# A minibinder along the strand edge of a DUF35 protein

The binder covered an exposed β-strand edge and the adjoining sheet face of a DUF35 domain-containing protein from Sulfolobaceae, a surface of tyrosines and branched side chains bordered by lysine and arginine.

Target sequence: MEKLSILLEKYNEVYNEGYFPAIKCKNCGYTTQVLRNRCIRCNSDNLEIIKISHGKIYSYTVINRGLDEITAVVIVDADGVKVKGNYMGDQNYLKIGNLVKSTKIENKPVLIPLSQ

Starting minibinder, 65 residues: EEEEEEEEEMEMEIFIENGEIIVIITLPKLGVKVTVYAERGADVRWVIREVLETILEILLLELEN

The binder's third strand paired with the target edge from Tyr60 to Gly66, while its helix lay over target Tyr58, Thr61 and Ile75 and formed salt bridges with Lys84 and Arg65. All complexes were modeled, so the structures and binding outcomes are predictions, not measurements. Each step was made on the current lead, and only mutations from steps that improved on it were carried forward.

## The helix and the loop before it

Step 1, D43E/E62Y, was predicted to impair binding. Binder Glu43 kept the backbone hydrogen bond to target Tyr58, but Tyr62 gave up the salt bridge to target Arg65 and found no steady partner. Binder Trp46 and Val47 also lost some packing. The missing charge was a plausible cause, although neither mutation was tested alone.

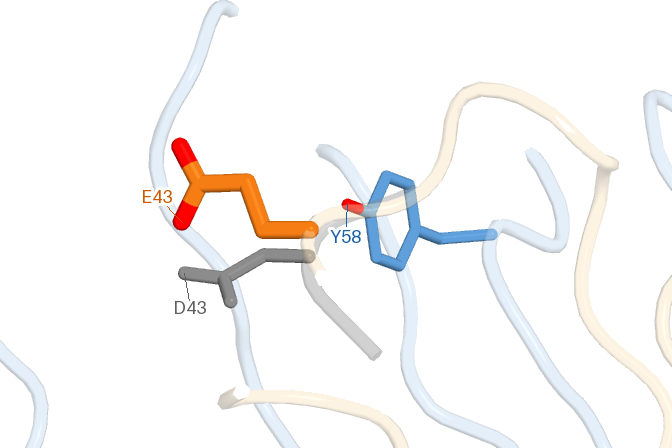
D43E beside target Tyr58, with the old side chain in gray, the new one in orange and the target in blue. Only one of the repeated predictions is pictured each time, with dashes for its possible hydrogen bonds; the text follows the consensus of the predictions, so the two can differ.

## The paired strand

In step 2, V36I was predicted to improve binding. Like valine, isoleucine rested against target Thr61, and binder Glu39 gained a salt bridge to target Lys56, along with packing and a backbone hydrogen bond at Tyr58. Isoleucine adds a carbon while keeping the β-branching that suits a strand, so it probably filled the site better. This design became the current lead.

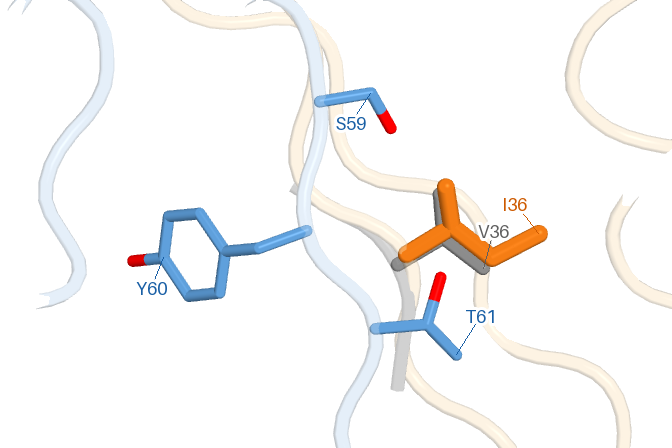
V36I with target Ser59, Tyr60 and Thr61.

Step 3 introduced Y37H/A38M, and the predicted effect was positive. Binder His37 preserved the tyrosine's backbone bonds and packing and added a hydrogen bond to target Tyr60. Met38 reached target Ser59, which the short alanine had only grazed. Elsewhere, binder Val32 met target Arg65, and the Lys56 salt bridge disappeared. Either mutation could have supplied the gain, and both joined V36I in the current lead.

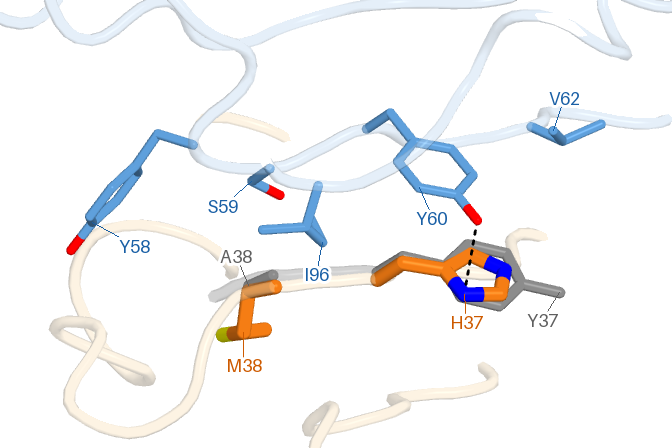
Y37H/A38M among target Tyr58, Ser59, Tyr60, Val62 and Ile96.

With V32I/T35I in step 4, predicted binding was essentially unchanged. Binder Ile32 lay against target Arg65 as valine had, and Ile35 retained the backbone pairing with target Val62. Both substitutions preserved β-branching, and their extra hydrocarbon found no new partner.

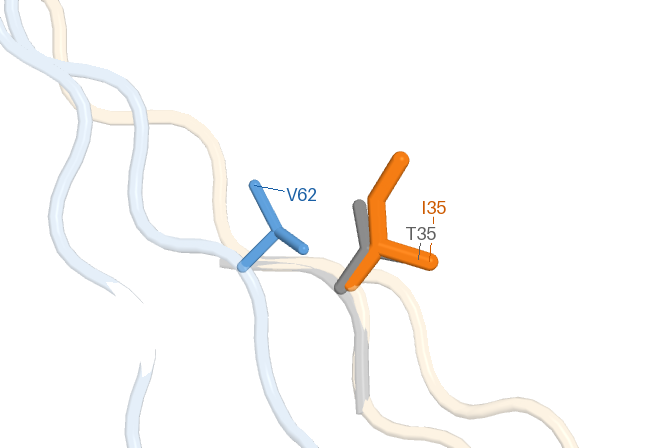
T35I next to target Val62.

## The strands and loop around target Tyr58 and Ile96

E39P, in step 5, was predicted to be tolerated. The proline kept the binder loop against target Tyr58 and also reached Ile96. That contact may have offset the loss of binder Met38 from target Ser59, and of binder Asp43 and Val47 from Tyr58.

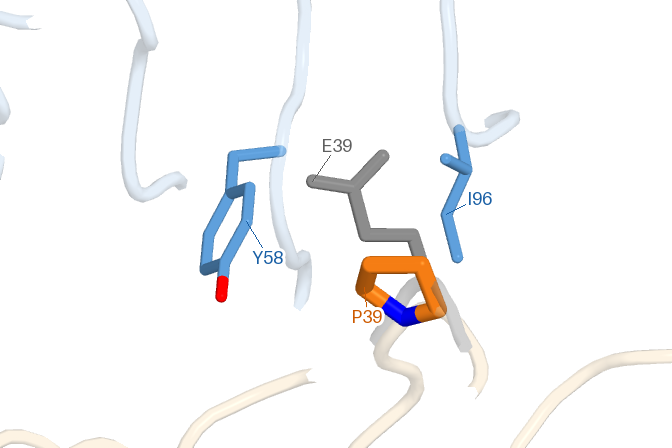
E39P with target Tyr58 and Ile96.

The step 6 variant, I36L/E39S, was expected to be a weaker binder. Leu36 only brushed target Thr61, and the small Ser39 scarcely reached target Tyr58. Target Ser59 lost its contacts with binder His37 and Met38, although binder Ile58 gained one with target Ile63. The pattern suggested a looser fit at this end of the strand, without singling out either mutation.

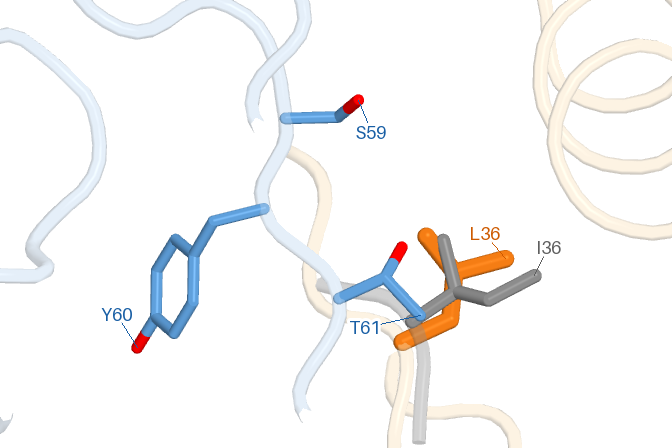
I36L beside target Ser59, Tyr60 and Thr61.

Step 7 tested D43P alone, and predicted binding was reduced. The backbone hydrogen bond to target Tyr58 vanished, as did the packing of binder Ala42 and Val47 on that residue and of Trp46 on target Ile75. Proline lacks an amide hydrogen and restricts the backbone, which may have unsettled the loop more than new contacts at target Ile96 and Lys84 could repay.

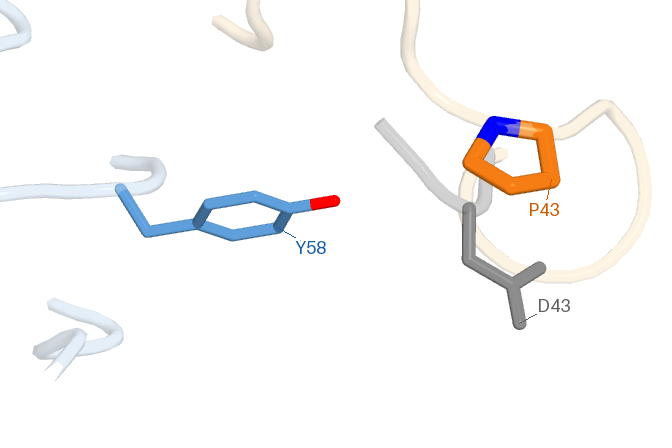
D43P near target Tyr58.

For E20Y/I36L in step 8, the predicted effect was strongly negative. Binder Tyr20 still touched target Ile96 and Leu36 still touched target Thr61, but His37 lost its hydrogen bond to target Ser59 and its additional one to Tyr60. Both Leu36 variants had thus lost the Ser59 bond, hinting that leucine, which branches farther from the backbone, seated the strand less well. Leucine was never tested alone, however, and the contacts did not fully explain so large a drop.

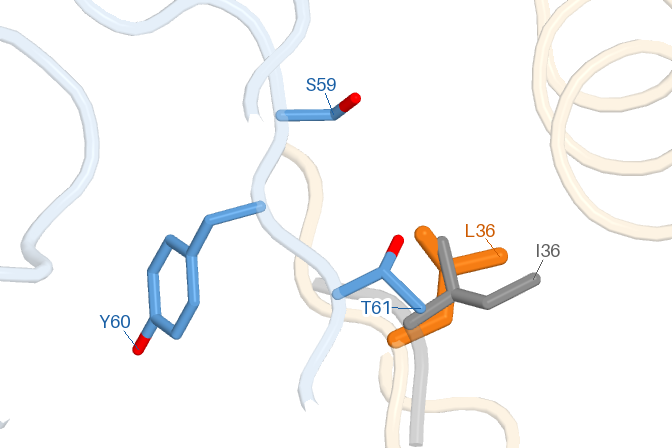
I36L, from E20Y/I36L, with target Ser59, Tyr60 and Thr61.

Step 9, E20D, left predicted binding about the same. The shorter aspartate largely withdrew from target Ile96, and binder Val32 came away from target Arg65, suggesting that neither contact contributed much.

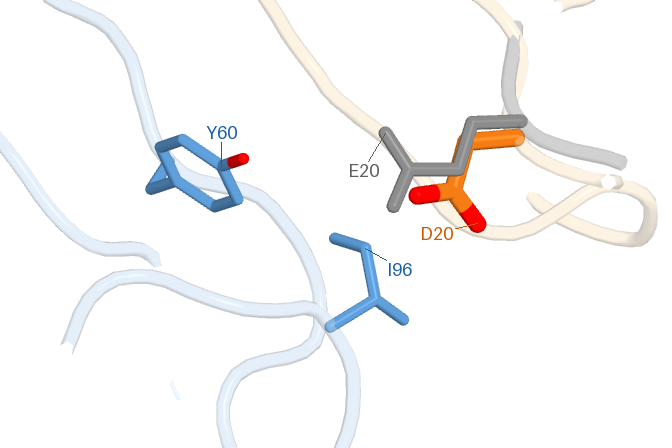
E20D near target Tyr60 and Ile96.

In step 10, E39Q had a neutral predicted effect. Glutamine leaned on target Ile96 in place of Tyr58, and binder Met38 lost its packing against target Ser59. The negative charge at binder position 39 appeared dispensable.

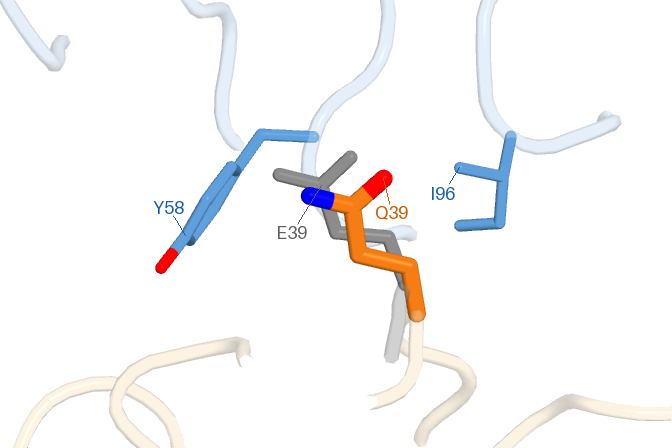
E39Q alongside target Tyr58 and Ile96.

## Along the strand edge

H37W was predicted to be tolerated in step 11. Tryptophan kept the backbone bonds to target Ser59 and Tyr60 and spread its larger ring over Tyr60 and Val62. The broader packing may have compensated for losing histidine's additional hydrogen bond.

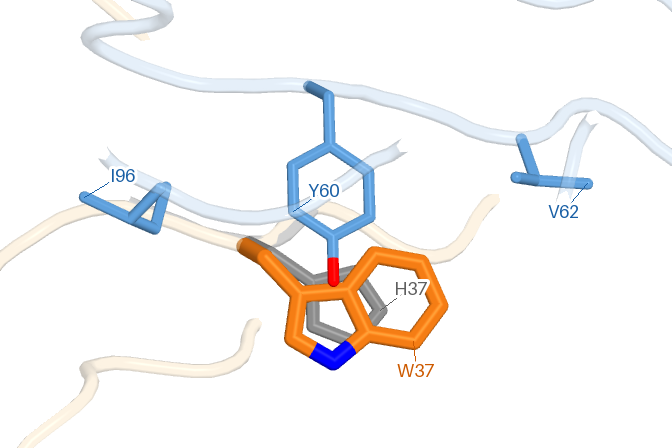
H37W with target Tyr60, Val62 and Ile96.

Step 12 combined K33G/D43S and was predicted to be damaging. Binder Gly33 still paired with target Asn64, but Ser43 no longer held target Tyr58. The hydrogen bonds from binder Gly31 to target Gly66 and from binder His37 to target Ser59 were lost, as was the packing of Ala42, despite new polar contacts from binder Glu39 and Glu53. A more flexible strand, a disturbed loop or both could have been responsible.

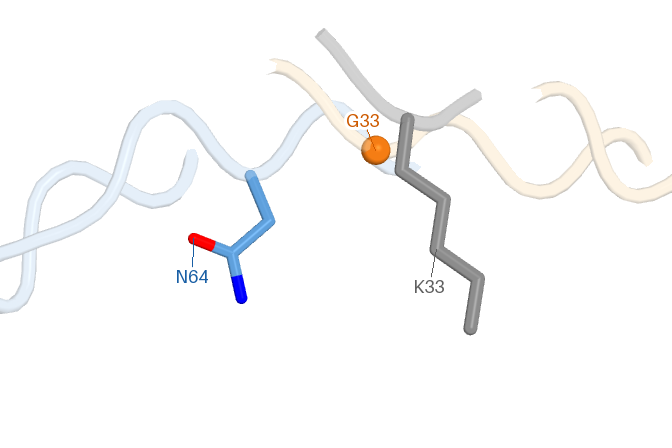
K33G opposite target Asn64.

After V34T/H37I in step 13, predicted binding was little changed. Binder Thr34, similar in shape to valine, stayed against target Ile63. Ile37 lacked histidine's additional hydrogen bond but kept the backbone bonds and contacted target Tyr60 and Ile96, while binder Ile58 reached target Thr71. Both new residues favor strands, which probably helped preserve the pairing.

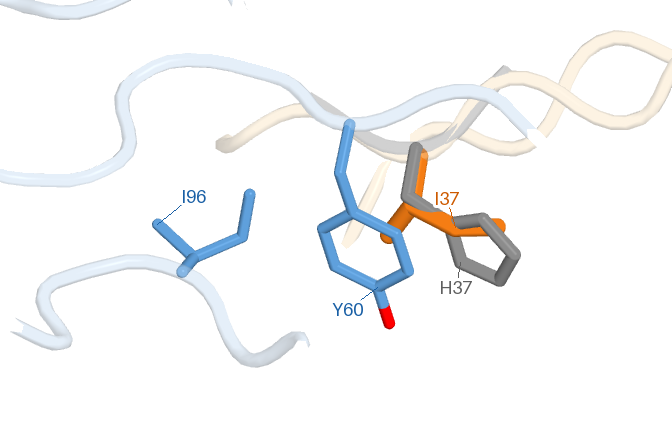
H37I beside target Tyr60 and Ile96.

## The sheet face and its basic rim

The V32D/E50H variant of step 14 was expected to be a much weaker binder. His50 kept a backbone hydrogen bond to target Lys84 but lost the salt bridge, and a new bridge from binder Glu53 did not rescue the design. Asp32 remained against target Arg65, yet the neighboring bond between binder Gly31 and target Gly66 broke. Aspartate's poor fit to strands and the missing charge at position 50 were both plausible causes.

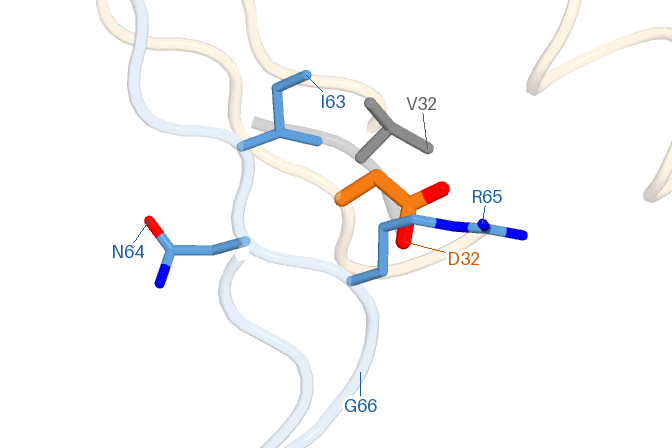
V32D with target Ile63, Asn64, Arg65 and Gly66.

Step 15, V51Y, was predicted to impair binding. Valine had rested on target Thr61, whereas tyrosine also hydrogen-bonded to Ser59 and Tyr60 and reached Val73, Ile75 and Lys84. Meanwhile, binder Val32, Met38 and Val47 each lost packing. For all its contacts, the large ring may have crowded the space between helix and sheet.

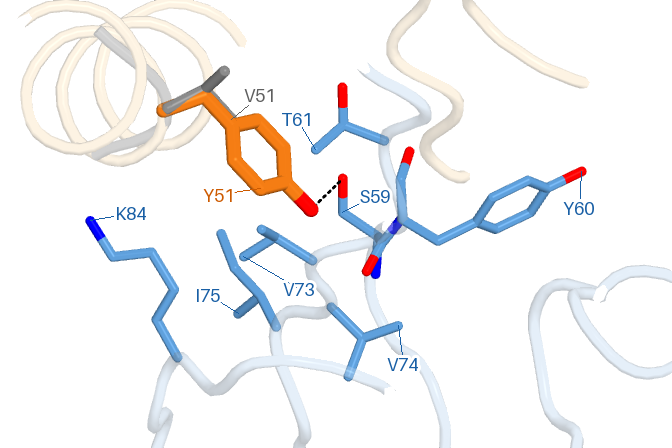
V51Y among target Ser59, Tyr60, Thr61, Val73, Ile75 and Lys84.

## The margin near target Ile96

Step 16 reversed a charge with E39R, and the predicted effect was neutral. Arginine made only glancing contact with target Tyr58, where glutamate had packed, and binder Glu20 and Met38 slipped off target Ile96 and Ser59, respectively. Position 39 again seemed peripheral.

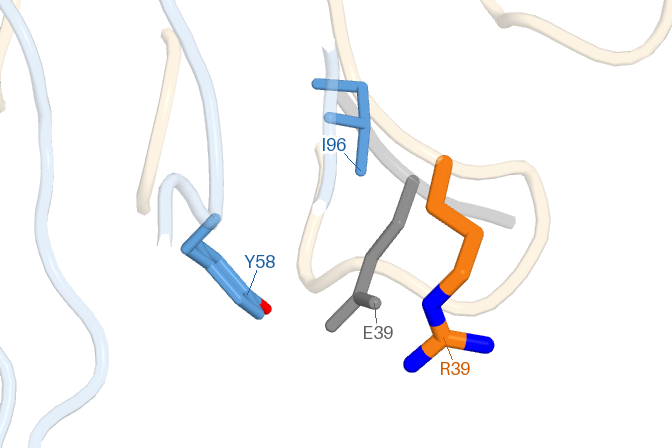
E39R near target Tyr58 and Ile96.

H37T/E39P, in step 17, was predicted to be tolerated. Binder Thr37 retained the backbone bonds and the packing on target Tyr60, Pro39 stayed on target Tyr58, and both reached Ile96. Histidine's additional hydrogen bond and some packing by binder Met38 and Val47 were lost. Position 37 appeared to depend more on its backbone than on any particular side chain.

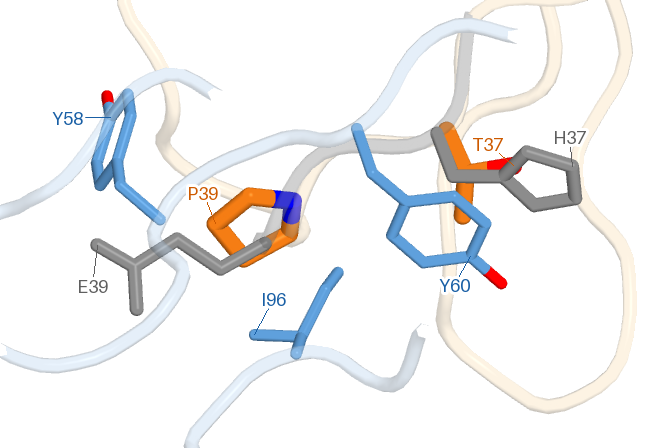
H37T/E39P with target Tyr58, Tyr60 and Ile96.

With E20Q/E53R in step 18, predicted binding stayed about level. Binder Gln20 drew back from target Ile96, and Arg53, like the glutamate before it, hardly engaged target Lys84. The additional His37 hydrogen bond and the Met38 packing both disappeared at no evident cost, so those contacts alone did not explain the gain in step 3.

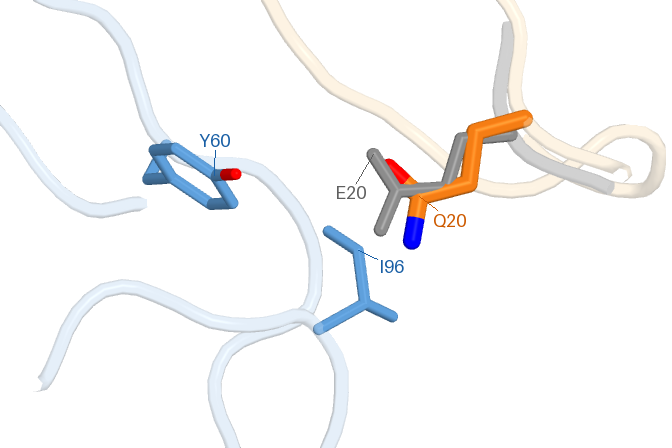
E20Q near target Tyr60 and Ile96.

## What the target wants from a binder

The best design was the lead from step 3, carrying V36I/Y37H/A38M. It was expected to be a much stronger binder than the starting design, and its interface was modeled with confidence.

Final sequence: EEEEEEEEEMEMEIFIENGEIIVIITLPKLGVKVTIHMERGADVRWVIREVLETILEILLLELEN

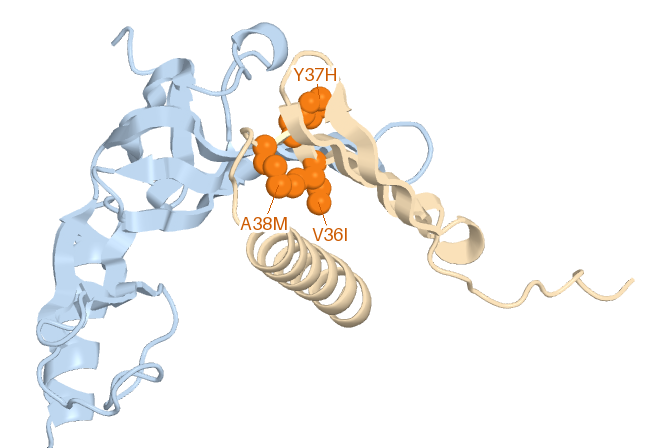
The final complex, with the target in pale blue, the binder in pale orange and the V36I/Y37H/A38M side chains as orange spheres.

The predictions favored a binder strand paired with the target edge through the backbones of positions 31, 33, 35 and 37, with β-branched Ile36 against target Thr61. Binder His37 and Met38 helped as a pair, although variants with tryptophan, isoleucine or threonine at 37 did about as well. The favored loop kept Ala42 and Asp43 against target Tyr58. The favored helix placed hydrophobic Trp46 and Val47 over target Ile75, a compact valine at 51, and acidic Glu50 and Glu62 opposite target Lys84 and Arg65.

The predictions disfavored proline at binder position 43 and tyrosine at 51, each tested alone. Leucine at 36, glycine at 33, aspartate at 32, tyrosine at 20, other replacements of Asp43, and removal of the acid at 50 or 62 appeared only in damaging pairs, so their individual costs remained uncertain. Position 39 accepted varied side chains, and aspartate or glutamine at 20 and arginine at 53 were tolerated, but none improved predicted binding.